Q: The target is sporulation protein YabP from Oscillospiraceae, with the sequence MEEEKRHFITMENREKLTITEVEDVESFDEEKVVVYTSMGTMTVIGSEFRIHKLNVEDGQLVIEGEIDEIKYSQTRETSNQGGFFSRLFQ

The starting nanobody, numbered sequentially like the target, is QVQLVESGGGLVQAGGSLRLSCAASGITVSDMIMAWYRQDPGKQRALVARILVFGGTKYDDSVKGRFTISRDNAKNTVHLQMNSLKPEDTAVYYCNAYNIFTGRDYWGQGTQVTVSS

The two are predicted to dock like this:
């Protein structure tokens, strides 16, 4: 079976957010979550956030709470081009 | 009952090295964002180094290349290797643990680092 890892987010009722291809958690509190993903840094703004599930081995994070905003800080184009993103890490 | 106990501080001459240790009990360091902070008299605590749940590290610009944070999950300890010490590194250093599941912070009592000229 051919497997291509993809970054997905799934949101149910603005109450539950599933995030895949998580590389690390920069910060997490009740109103703001900052997560490093394969497609860039993702910021989630809301209220009453808590972790429902975190799987470090699989890179999965499930957040519960009230989700108001989801924002990425870096572009897919940077990640897709590889070399450019590597230059930013220098 | 959560307890963080720092050790390894002391007096050292400029250019020397120290290794700070933070022994944790009542928590598992691999589940935490672990950090070292410093505090100068009359000032707020400032972040020195941080290690994230997946192992990513971050450093204050003033210590990059000189300090290394690490985590030993088997001994439930966190370390700060401090090389090429300067007089301006003199401060009280605190171990911090932030539990991302509960939102709780834990702090050690601090260890004094003094770097003489």
């Amino acid at each position: 079976m051919e497997e291509e890892k993809r970054h997905f987010i799934t949101m149910e009722n603005r109450e539950k957010l599933t995030i895949t291809e998580v590389e690390d958690v920069e910060s997490f509190d009740e109103e703001k979550v900052v997560v490093y993903t394969s497609m860039g840094t993702m910021t989630v703004i809301g209220s009453e956030f808590r972790i429902h599930k975190l799987n470090v081995e699989d890179g999965q994070l499930v957040i519960e709470g009230e989700i108001d905003e989801i924002k990425y800080s870096q572009t897919r184009e940077t990640s897709n081009q590889g070399g450019f993103f590597s230059r930013l890490f220098q | 009952q959560v307890q963080l106990v720092e050790s390894g501080g002391g007096l050292v001459q400029a250019g020397g090295s120290l290794r700070l240790s933070c022994a944790a009990s009542g928590i598992t360091v691999s589940d935490m964002i672990m950090a070292w902070y410093r505090q100068d008299p009359g000032k707020q605590r400032a972040l020195v180094a941080r290690i994230l749940v997946f192992g990513g590290t971050k450093y204050d610009d003033s210590v990059k290349g000189r300090f290394t944070i690490s985590r030993d999950n088997a001994k439930n300890t966190v370390h700060l290797q401090m090389n090429s010490l300067k007089p301006e590194d003199t401060a009280v250093y605190y171990c911090n643990a932030y539990n991302i599941f509960t939102g709780r912070d834990y702090w050690g009592q601090g260890t004094q680092v003094t770097v003489s000229s």

A: None of these binders has been made or tested, so every structure and binding effect is a prediction.

Q: Tell me whether K58H, in the binder's CDR2, improves affinity.

A: Yes, predicted affinity improves. Lys58 forms a salt bridge with target Glu26 and a hydrogen bond with target Tyr36, while His58 only rests against Tyr36. However, the pose shifts and binder Arg50 gains a hydrogen bond to the Glu26 backbone, which may outweigh the losses. This variant becomes the running best.

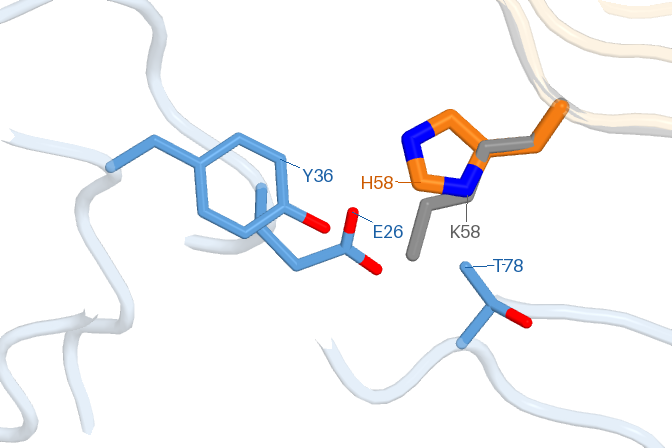
K58H near target Glu26, Tyr36 and Thr78, with the old binder overlaid on the new pose, the old side chain gray, the new one orange and target residues blue. These views use one predicted model apiece and draw its polar contacts as dashes; the text follows the consensus of the predictions, so the two can differ.

Q: Does L52R/Y98G reduce the binder's affinity?

A: Yes, predicted affinity falls sharply, and no reliable pose emerges. In the running best, CDR2's Leu52 lies against target Asp24, and CDR3's Tyr98 hydrogen-bonds to the target's Phe28 backbone. Arginine adds length and charge while glycine removes a side chain, and either could be responsible.

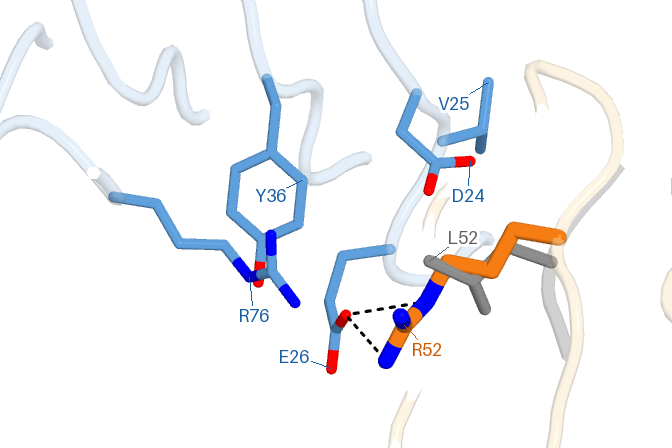
L52R beside target Asp24, Val25 and Glu26.

Q: Is F54W, in CDR2, harmful or helpful to the complex?

A: Very harmful in the model, which cannot place the binder with confidence. Phe54 nestles among target Val22, Glu23, Asp24, Leu54 and Val56, with a backbone hydrogen bond to Asp24. The larger tryptophan may disturb that fit.

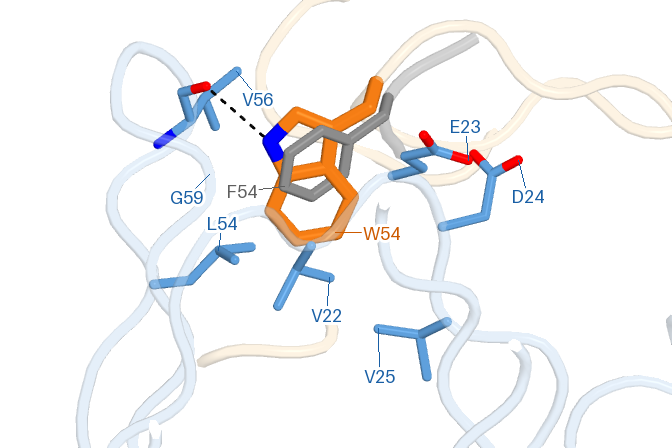
F54W among target Val22, Asp24, Leu54 and Val56.

Q: Predict the consequence of L52I for target engagement.

A: Probably much weaker engagement, with no dependable pose. Isoleucine matches leucine in size and hydrophobicity but branches closer to the backbone, so the contact with target Asp24 seems to depend on shape.

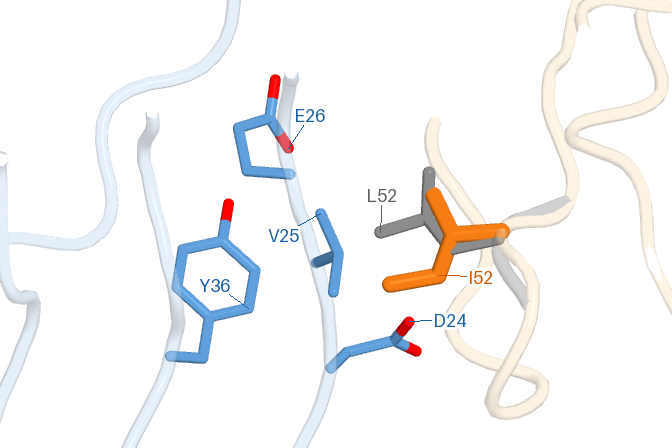
L52I overlaid on the earlier pose, near target Asp24 and Glu26.

Q: In the model, does H58Y/I100Y tighten or loosen the complex?

A: It loosens the modelled complex greatly, leaving the pose uncertain. Binder His58 sits against target Tyr36, and CDR3's Ile100 against the hydrophobic target residues Phe28 and Ile51. Tyrosine could crowd either site, but the two effects cannot be separated.

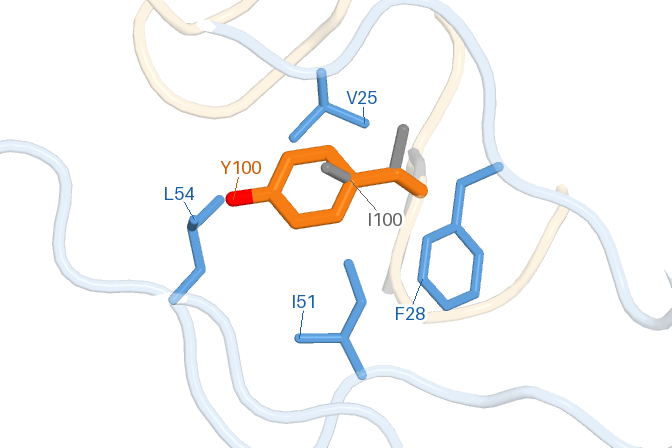
I100Y overlaid on the earlier pose, near target Val25, Phe28 and Ile51.

Q: Would V53H, in CDR2, be a step backward?

A: Yes, predicted binding worsens severely, and no convincing pose remains. Val53 hydrogen-bonds to target Asp24 through its backbone, which histidine could also do, so the contacts offer no direct explanation. The larger, polar ring may unsettle the loop.

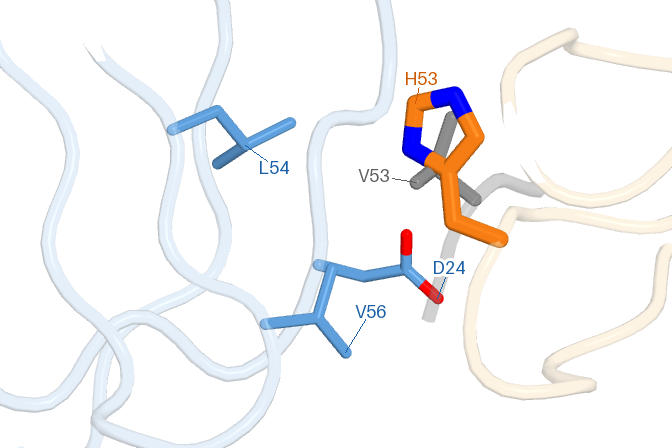
V53H overlaid on the earlier pose, near target Asp24, Leu54 and Val56.

Q: Tell me whether R50V/F54H improves affinity.

A: No, predicted affinity drops steeply, without a trustworthy pose. Valine can supply neither binder Arg50's salt bridge to target Glu26 nor its hydrogen bond to that residue's backbone. Histidine also offers less hydrophobic surface than Phe54 to target Val22, Leu54 and Val56. Either loss might suffice.

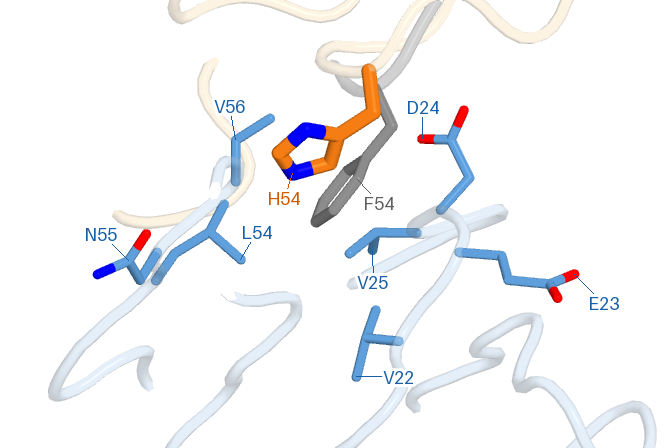
F54H overlaid on the earlier pose, among target Val22, Asp24, Leu54 and Val56.

Q: Does L52Y reduce affinity?

A: Yes, affinity is expected to fall a long way, and the binder's placement becomes unreliable. Like isoleucine, the bulkier tyrosine apparently cannot reproduce leucine's fit against target Asp24.

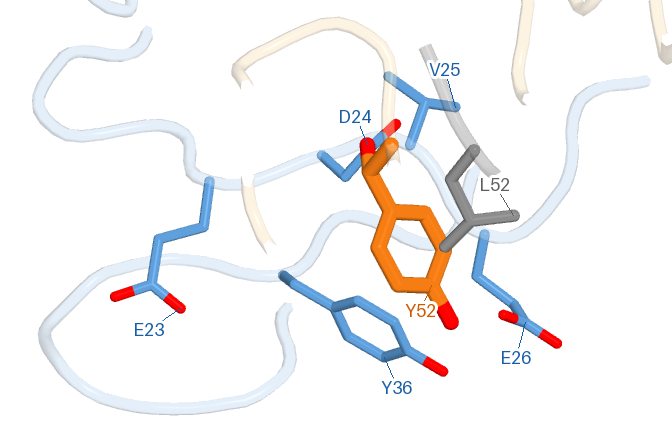
L52Y beside target Asp24, Glu26 and Tyr36.

Q: Is G56T/D105M harmful or helpful?

A: Very helpful, by prediction. In CDR2, Thr56 keeps glycine's backbone hydrogen bond to target Asp24, adds a second hydrogen bond to it, and packs against both Asp24 and target Tyr36. In CDR3, Asp105 touches target Phe89, whereas Met105 has no lasting partner. The new contacts suggest that threonine's hydroxyl and methyl groups matter, but neither substitution is assessed alone. Both enter the running best.

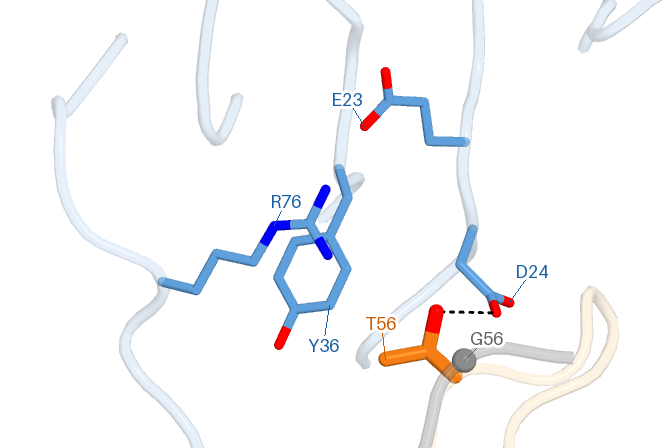
G56T beside target Glu23, Asp24 and Tyr36.

Q: Predict the consequence of F54W/F101K for engagement.

A: Probably far weaker engagement. Trp54 keeps phenylalanine's contacts, reaches target Val25 and hydrogen-bonds to the target's Val56 backbone. In CDR3, Lys101 still touches target Ile51 and Leu54, but brings a charge to hydrophobic partners. Meanwhile, binder Leu52 loses touch with target Glu26, and binder His58 with target Tyr36. Since F54W also fares badly alone, lysine's share is unclear.

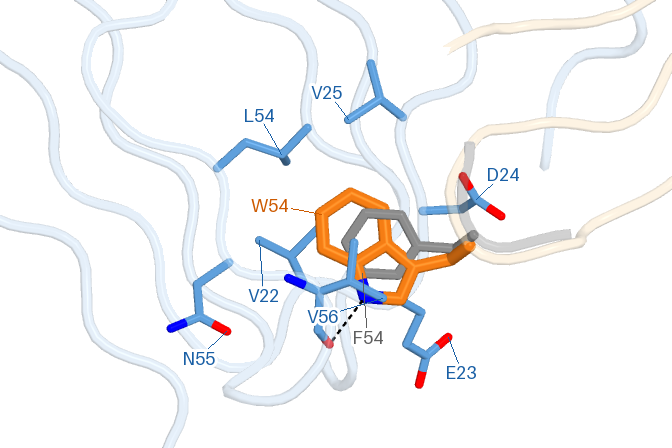
F54W among target Val22, Asp24, Val25, Leu54 and Val56.

Q: In the model, does F101W tighten or loosen the complex?

A: Neither; predicted binding is about the same. Trp101 covers target Ile51 and Leu54 as Phe101 does, and also reaches target Lys53. There seems to be room for a larger ring but little reward, and Phe101 stays.

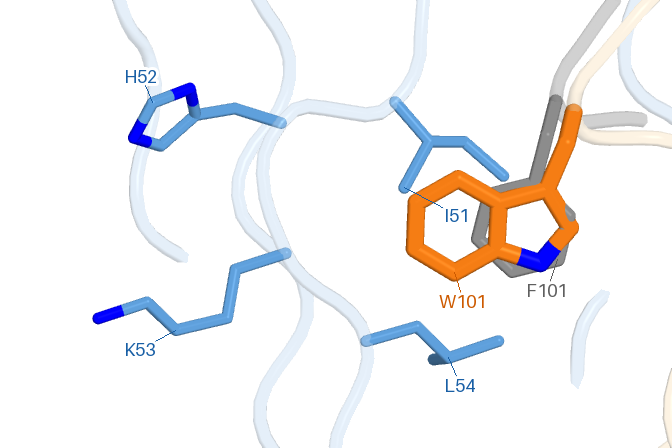
F101W beside target Ile51, Lys53 and Leu54.

Q: Would I33V, in CDR1, be a step backward?

A: Yes, predicted binding worsens considerably. Ile33 only grazes target Val25 and Glu26; the shorter valine makes no persistent contact, and the pose shifts. Such light contacts hardly explain so large an effect, though Ile33 may help brace the neighbouring binder loops.

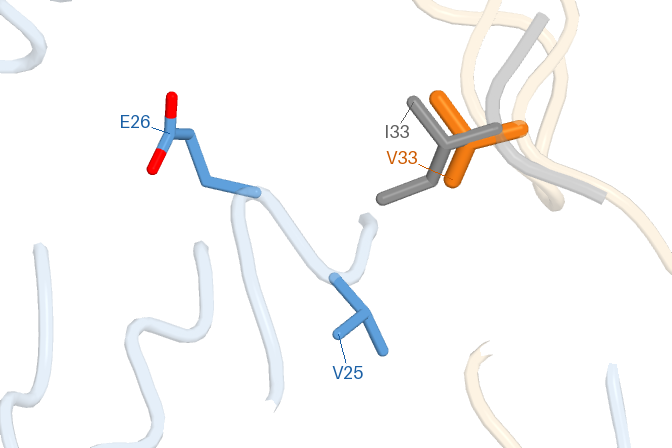
I33V near target Val25 and Glu26.

Q: Tell me whether G55A, in CDR2, improves affinity.

A: No, predicted affinity is steady. Ala55 makes the same backbone hydrogen bond to target Asp24 as glycine, and its methyl group finds no new partner. The running best keeps Gly55.

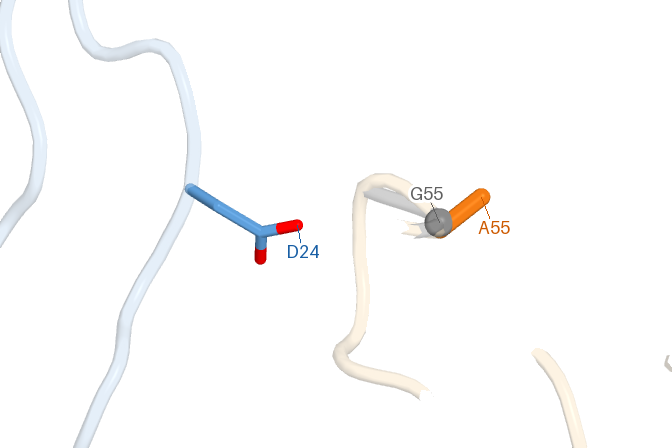
G55A beside target Asp24.

Q: Does L52H reduce affinity?

A: Yes, computed affinity decreases greatly, and no credible pose is found. Leu52 lies against both target Asp24 and Glu26 in the running best. A polar ring might seem suited to those acidic neighbours, but leucine's shape appears to matter more.

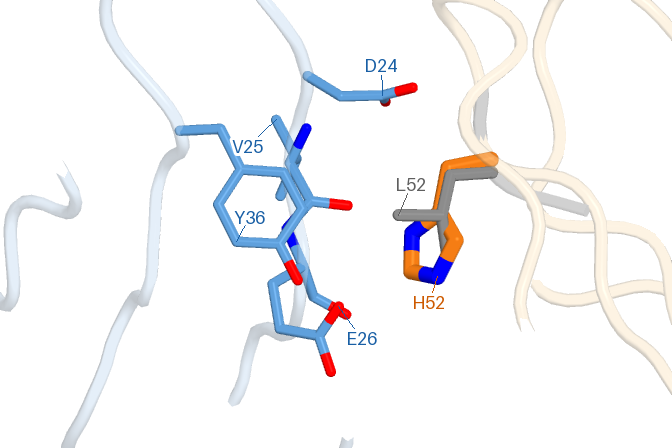
L52H beside target Asp24, Val25 and Glu26.

Q: Is L52Y/T56S harmful or helpful?

A: Strongly harmful in the prediction, with the pose left unresolved. Tyrosine replaces the leucine lying on target Asp24 and Glu26. Serine keeps a hydroxyl but lacks threonine's methyl group, which may help it pack on Asp24 and target Tyr36. L52Y alone is already very damaging, so this says little about serine.

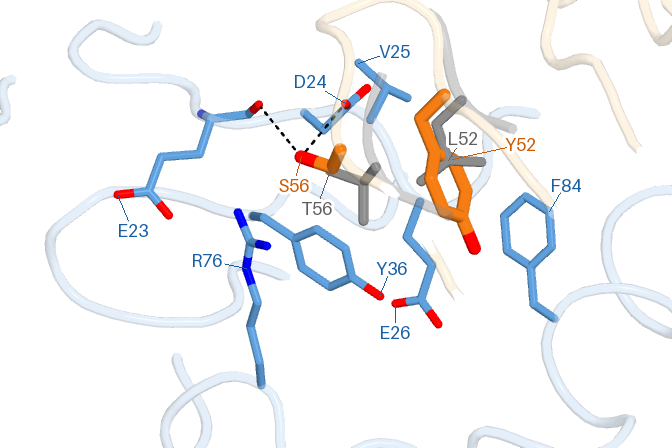
L52Y/T56S near target Asp24, Glu26 and Tyr36.

Q: Predict the consequence of G103L, in CDR3, for engagement.

A: Probably stronger engagement. Gly103 has no stable target contact, while Leu103 reaches the target's Phe28, Asp29, Glu30 and Arg50. Binder Leu52 lets go of target Glu26, and binder Thr56 of target Tyr36, but covering a new patch with a hydrophobic side chain seems to more than compensate. This variant becomes the running best.

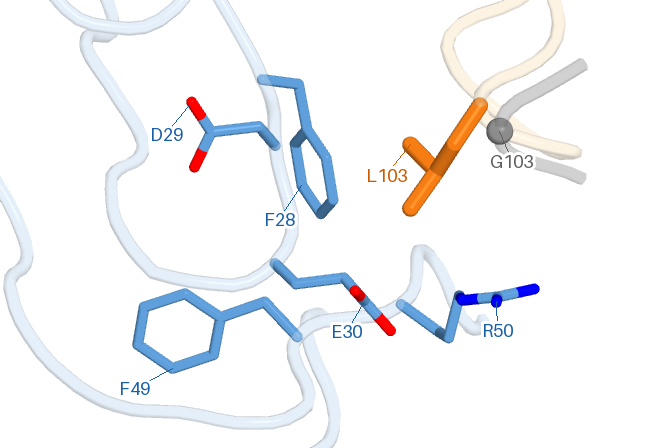
G103L among target Phe28, Asp29, Glu30 and Arg50.

Q: In the model, does M105F tighten or loosen the complex?

A: Neither; modelled binding hardly changes. Met105 merely brushes Phe84 and Leu88 in a helical stretch of the target, and Phe105 makes no consistent contact. Neither appears to contribute much, and Met105 stays.

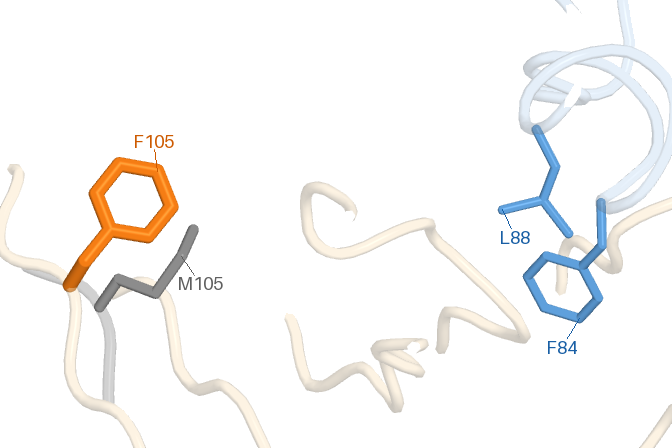
M105F near target Phe84 and Leu88.

Q: Which design is best overall?

A: The one carrying K58H/G56T/D105M/G103L, which has a confidently modelled interface and is predicted to bind far better than the starting nanobody. Its sequence is QVQLVESGGGLVQAGGSLRLSCAASGITVSDMIMAWYRQDPGKQRALVARILVFGTTHYDDSVKGRFTISRDNAKNTVHLQMNSLKPEDTAVYYCNAYNIFTLRMYWGQGTQVTVSS

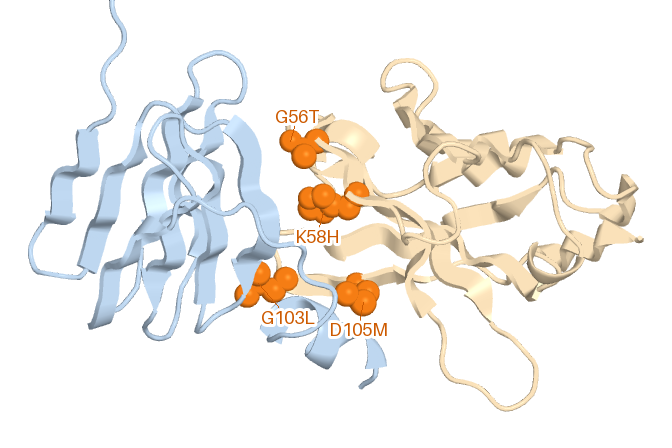
The final complex, with the target pale blue, the binder pale orange and the side chains that differ from the start as orange spheres.

Q: What does this target want from a binder?

A: The predictions favor a closely fitted CDR2 along the target strand carrying Asp24 and Glu26. Binder residues 53 to 56 hydrogen-bond to Asp24 through their backbones, and Thr56 adds a small polar side chain. Binder Arg50 supplies a positive charge for Glu26, His58 a ring against target Tyr36, and Phe54 a hydrophobic ring among target Val22, Leu54 and Val56.

In CDR3, they favor hydrophobic side chains: Ile100 on target Val25, Phe28 and Ile51, phenylalanine or tryptophan at 101 on target Ile51 and Leu54, and Leu103 beside target Phe28. Binder Tyr98 adds a hydrogen bond to the Phe28 backbone, though it, Arg50 and Ile100 are never varied alone.

The predictions argue against replacing binder Leu52, even with isoleucine, and against histidine at 53, tryptophan at 54 or valine at 33. Binder position 55 tolerates alanine, and 105 takes methionine or phenylalanine about equally.